The target is an alpha/beta hydrolase family protein from Sphingomonas. The site is a largely hydrophobic patch formed by helices and neighbouring loops.

Target sequence: MPDVYKIFIGGGGDDWFSHIVESYAEQYRKSNPTYQCPYFSWTAGSGIVSTLENAAKGSFITVIGHSYGADTAFSAIQRGRPVNTLISIDPVGRFRPAWATISGRCLTWLNVRAEPSVGNRSTDDTIASLGGKYPPPPAPGQPGAPTYALTADATHGAFSQMMRTSTSNGISGKSLLGGHGV

Starting binder, a 74-residue minibinder: MYRVTEEEVKKMDEIMEKYKEIYQFLPDLYYRIKESDPGNKELQELVLDMMKGIMKLAMALFKLKQDLLKQNKQ

The binder lays two helices across the target's aromatic W16, F17, W42 and Y68 and a helical stretch that includes T123, T126, I127 and L130. All structures and effects on binding described here come from computation rather than experiment. Each design is made from, and compared with, the best one so far, called the parent.

The first design combines Y23F in helix 1, where the tyrosine touches target L130 and G131, with K56N in helix 2, where the lysine lies against target F17. It is a far poorer predicted binder and cannot be placed reliably on the target. Either the lost hydroxyl or the shorter side chain beside F17 could be responsible.

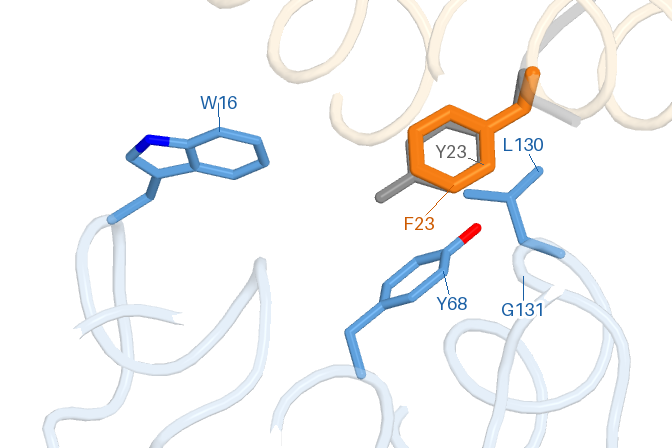
Y23F overlaid on the parent's pose, with the old side chain gray, the new one orange and target W16, Y68, L130 and G131 blue. The close-ups each come from a single predicted structure, whose polar contacts are dashed; a bond that most other predictions lack is treated as absent in the text.

Y31Q replaces a helix 1 tyrosine that rests on target W42 and hydrogen-bonds to its backbone. The predicted effect is strongly negative, with no dependable bound arrangement. Glutamine can form hydrogen bonds, but probably cannot replace a ring against the tryptophan.

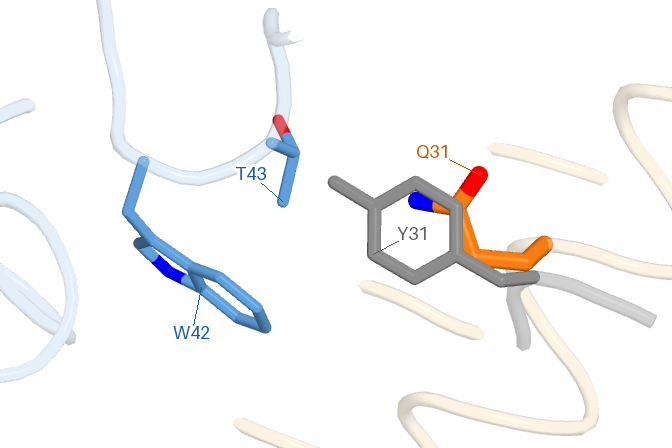
Y31Q beside target W42 and T43.

P27W changes a helix 1 proline touching target W42 and Y68, while K56F changes the lysine on target F17. Together they make a much poorer predicted binder, whose position is uncertain. The added rings may crowd the interface, though neither edit is isolated.

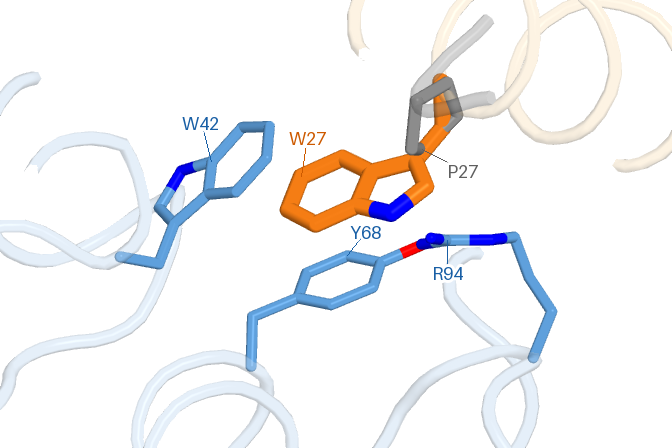
P27W overlaid on the parent's pose, with target W42, Y68 and R94.

K52L and M55W both fall in helix 2. The lysine touches target W16 and F17, and the methionine reaches those rings as well as G13, I127 and L130. The predicted effect is large and negative, and no clear binding mode emerges. Tryptophan may be too big for so enclosed a position, but losing the lysine could also matter.

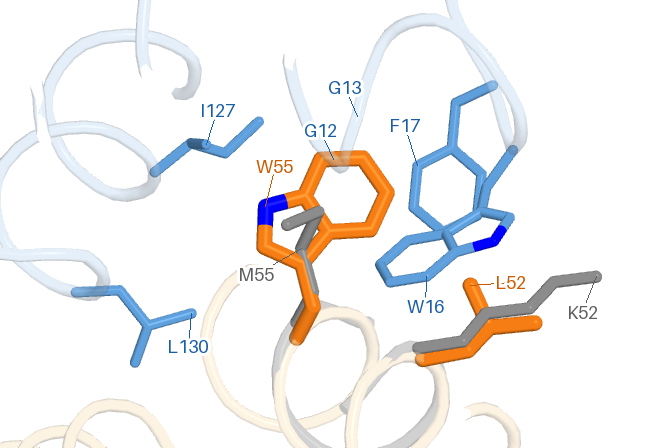
M55W and K52L overlaid on the parent's pose, near target W16, F17, I127 and L130.

Y31F removes the hydroxyl from the tyrosine on target W42, and M55A trims the methionine lying among target G13, W16, F17, I127 and L130. This design is a better predicted binder and becomes the parent. F31 loses the backbone hydrogen bond but packs against W42 and T43, while A55 keeps only W16 and F17. Elsewhere, binder Y23 gains target W16 and binder Y30 leaves W42. The contrast with Y31Q suggests that the ring matters more than the hydroxyl, and alanine may let the helices settle closer, but the gain belongs to the pair.

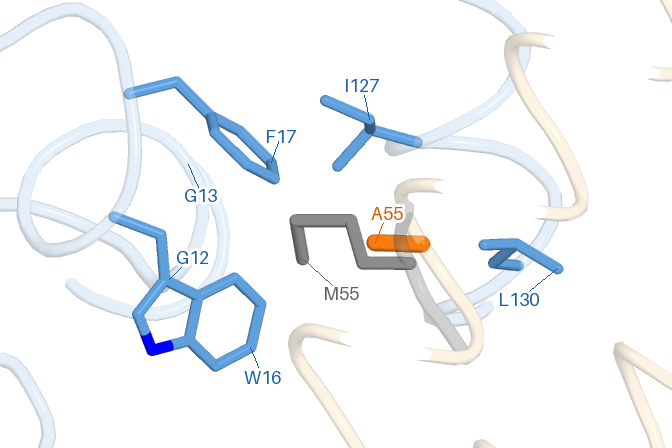
M55A among target G13, W16, F17, I127 and L130.

M51L alters a helix 2 methionine in contact with target W16 and W42. The result is a poorer predicted binder. Leucine touches the same tryptophans, although binder Q24 loses its packing against target G131. A branched side chain may fit these rings less well than flexible methionine.

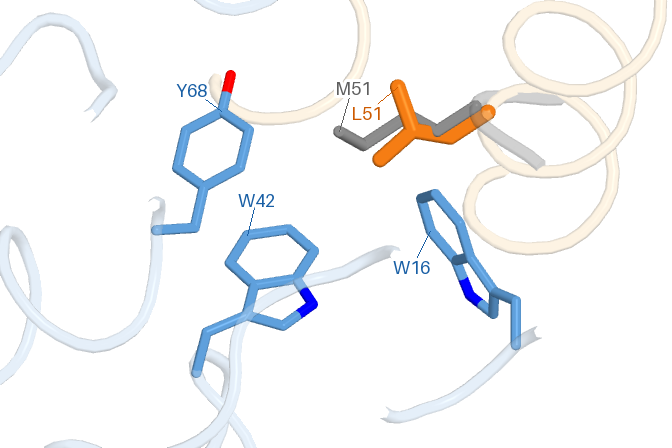
M51L with target W16, W42 and Y68.

Y23F now comes alone, at a tyrosine that meets target W16, Y68, L130 and G131 in this parent. Predicted binding is essentially unchanged, and the edit is not kept. Phenylalanine preserves all those contacts, so the hydroxyl seems dispensable. This points toward K56N as the trouble in the first design, although the parent was different then.

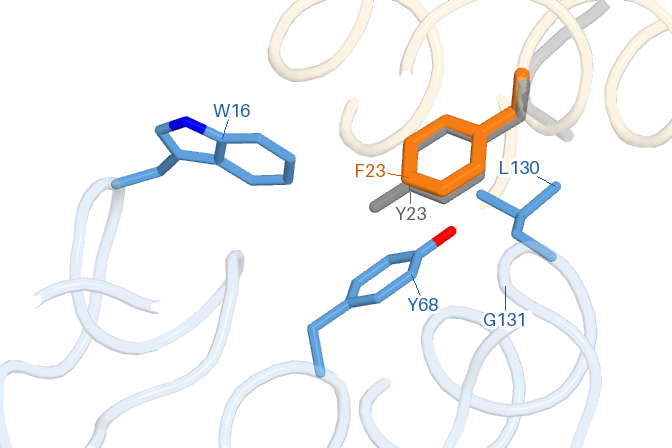
Y23F with target W16, Y68, L130 and G131.

Y23W puts a larger ring among the same target residues. Its predicted effect is negative. Tryptophan retains W16, Y68 and L130, but both it and binder Q24 lose G131, suggesting that a single ring fits this space better.

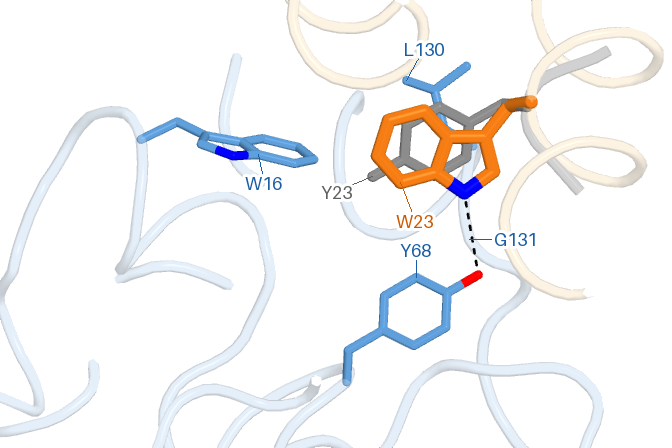
Y23W with target W16, Y68, L130 and G131.

K34Q replaces a helix 1 lysine that hydrogen-bonds to the backbone of target T43. The predicted effect is neutral, so the parent stays. Glutamine makes no lasting contact with the target, which implies that the bond contributes little, perhaps because water competes for it.

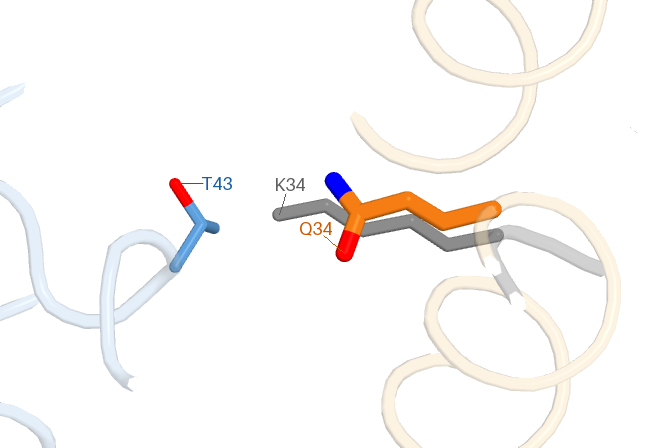
K34Q near target T43.

D28T, also in helix 1, changes the aspartate that forms a salt bridge with target R94. This design is about level with the parent in predicted binding and is not carried forward. Threonine hydrogen-bonds to R94, so a neutral polar partner appears sufficient.

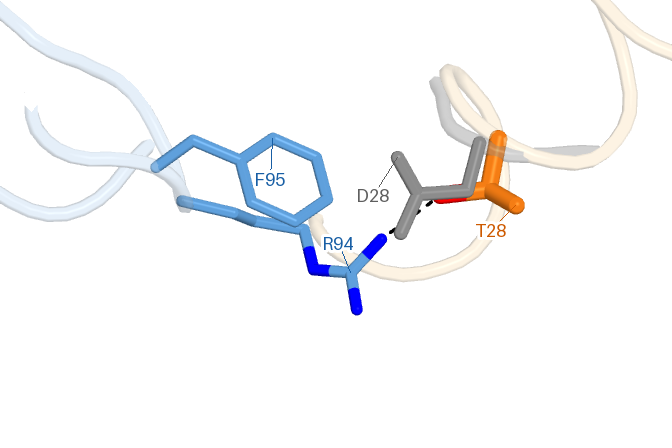
D28T beside target R94 and F95.

P27L exchanges the proline on target W42 and Y68 for leucine. Predicted binding hardly moves, and proline stays. Leucine adds contact with target R94, which also gains a hydrogen bond from binder Q24 and packing from D28, while binder F62 reaches target S122. These gains may be offset as binder Q24 and F31 come away from target G131 and T43, respectively.

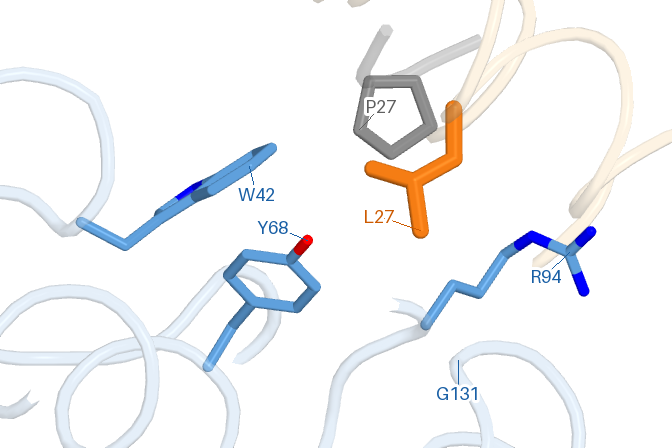
P27L with target W42, Y68, R94 and G131.

K52E and K56T replace the helix 2 lysines lying on target F17, the first of which also touches W16. The design is a far poorer predicted binder, with no trustworthy placement. Lysine offers aromatic rings a long hydrocarbon stem and a positive charge, and losing either could matter. Every design that changes one of these lysines has fared badly, though always with a second edit present.

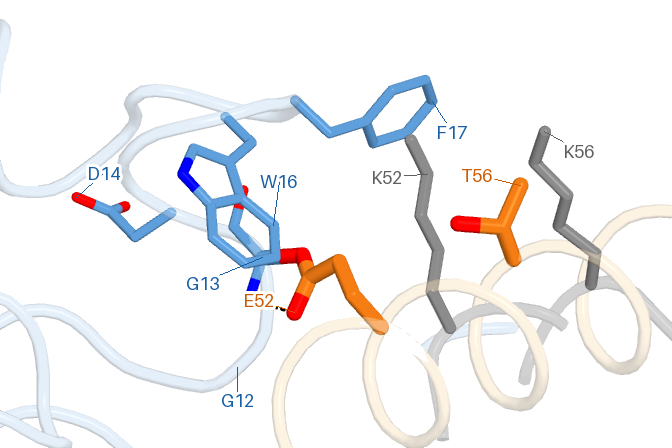
K52E and K56T near target G13, D14, W16 and F17.

M59W enlarges a helix 2 residue that contacts target F17, T123 and I127. The predicted effect is sharply negative. Tryptophan packs against T123 and hydrogen-bonds to it, but gives up F17 and I127. The rigid ring probably cannot enter the hydrophobic space that methionine occupies.

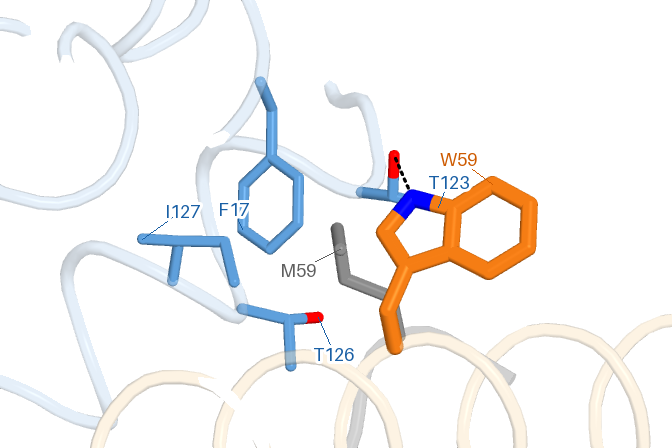
M59W with target F17, T123, T126 and I127.

P27H places histidine where proline meets target W42 and Y68. The predicted effect is positive, and this design becomes the parent. Histidine keeps both contacts and adds target R94 and F95. As with leucine, binder Q24 gains a hydrogen bond to R94 and leaves G131, and binder F31 leaves T43, so those shifts alone are unlikely to explain the gain. A compact polar ring that reaches F95 is the likelier reason, whereas the tryptophan tried earlier may have been too large.

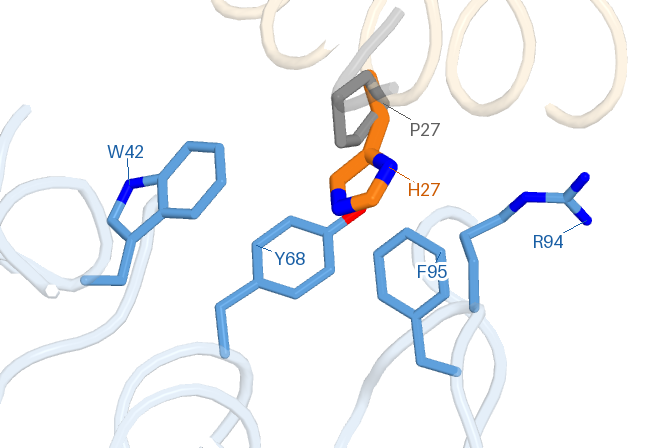
P27H among target W42, Y68, R94 and F95.

N40D changes a binder loop residue with no persistent target contact, and I54V shortens a helix 2 residue that only grazes target L130. The predicted effect is negligible, and neither edit is kept. D40 stays clear of the target and V54 still just brushes L130, consistent with both positions being peripheral.

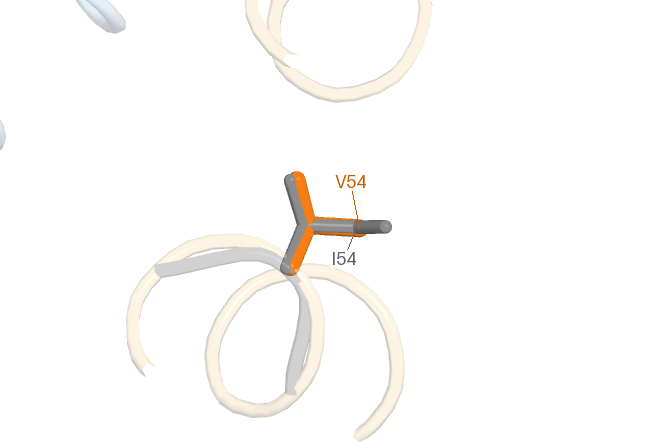
I54V, with no target residue close enough to draw.

L48E introduces a charge in helix 2 where leucine rests against target W42 and T43. It gives a poorer predicted binder. Glutamate turns to target W16, packing against it and forming a hydrogen bond, which apparently does not repay the lost hydrophobic contact with W42.

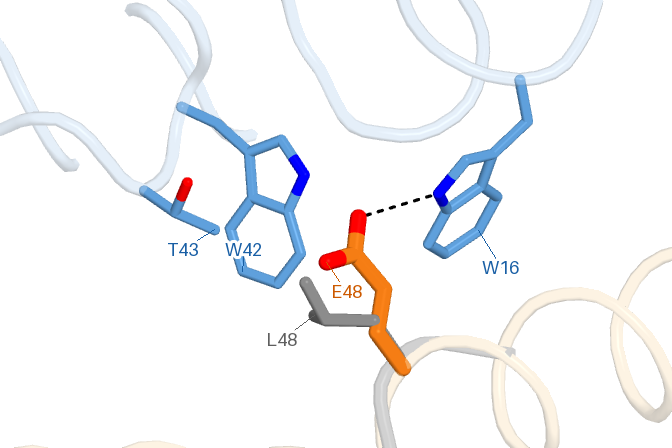
L48E with target W16, W42 and T43.

A55R puts a long, charged side chain in place of the alanine on target W16 and F17. This is a much poorer predicted binder. Arginine touches W16 and I127 but not F17, while binder Y23 and M51 lose W16 and binder L48 loses target T43. Bulk here probably props the surfaces apart, which would also fit the designs containing M55W and M55A.

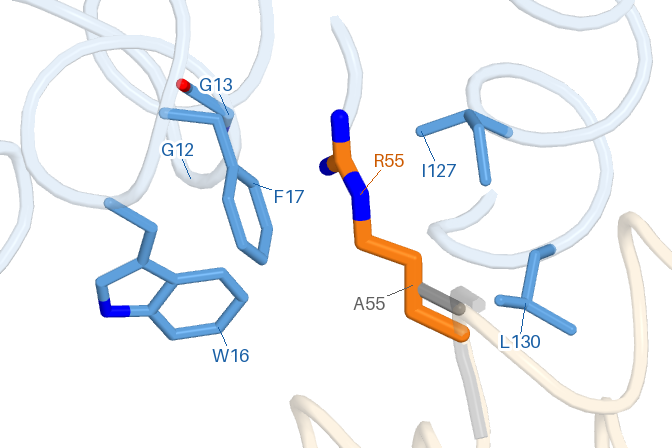
A55R among target G13, W16, F17, I127 and L130.

The best design overall carries P27H, Y31F and M55A. It is a far better predicted binder than the start, and its interface is modelled with confidence.

Final sequence: MYRVTEEEVKKMDEIMEKYKEIYQFLHDLYFRIKESDPGNKELQELVLDMMKGIAKLAMALFKLKQDLLKQNKQ

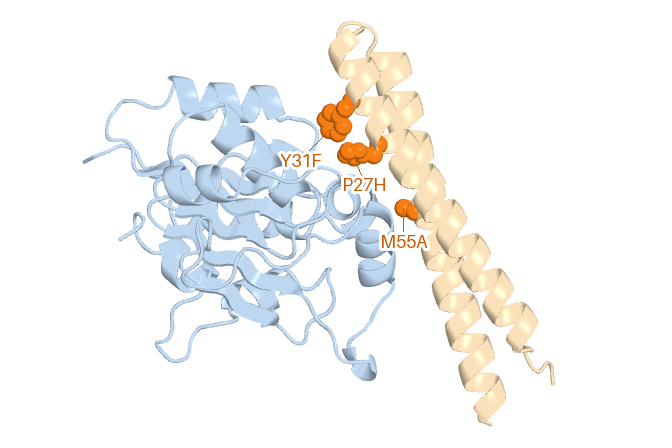
The whole final complex, with the target pale blue, the binder pale orange and the side chains that differ from the start as orange spheres.

Against this target, the predictions favor side chains sized to fit closely around its aromatic residues. On binder helix 1, that means a single aromatic ring at 23 for target W16, Y68 and L130, histidine at 27 for W42, Y68, R94 and F95, and an aromatic ring at 31 for W42. Binder Q24 and a polar residue at 28 partner target R94, while the charges at binder 28 and 34 each appear optional.

On helix 2, the predictions favor leucine at 48 and methionine at 51 by the target's tryptophans, and methionine at 59 for F17 and I127. They also support a small residue at 55 and lysines at 52 and 56, although the evidence for the lysines comes only from paired edits. They argue against bulk at 55, tryptophan at 23 or 59, and giving up hydrophobic packing for a new hydrogen bond.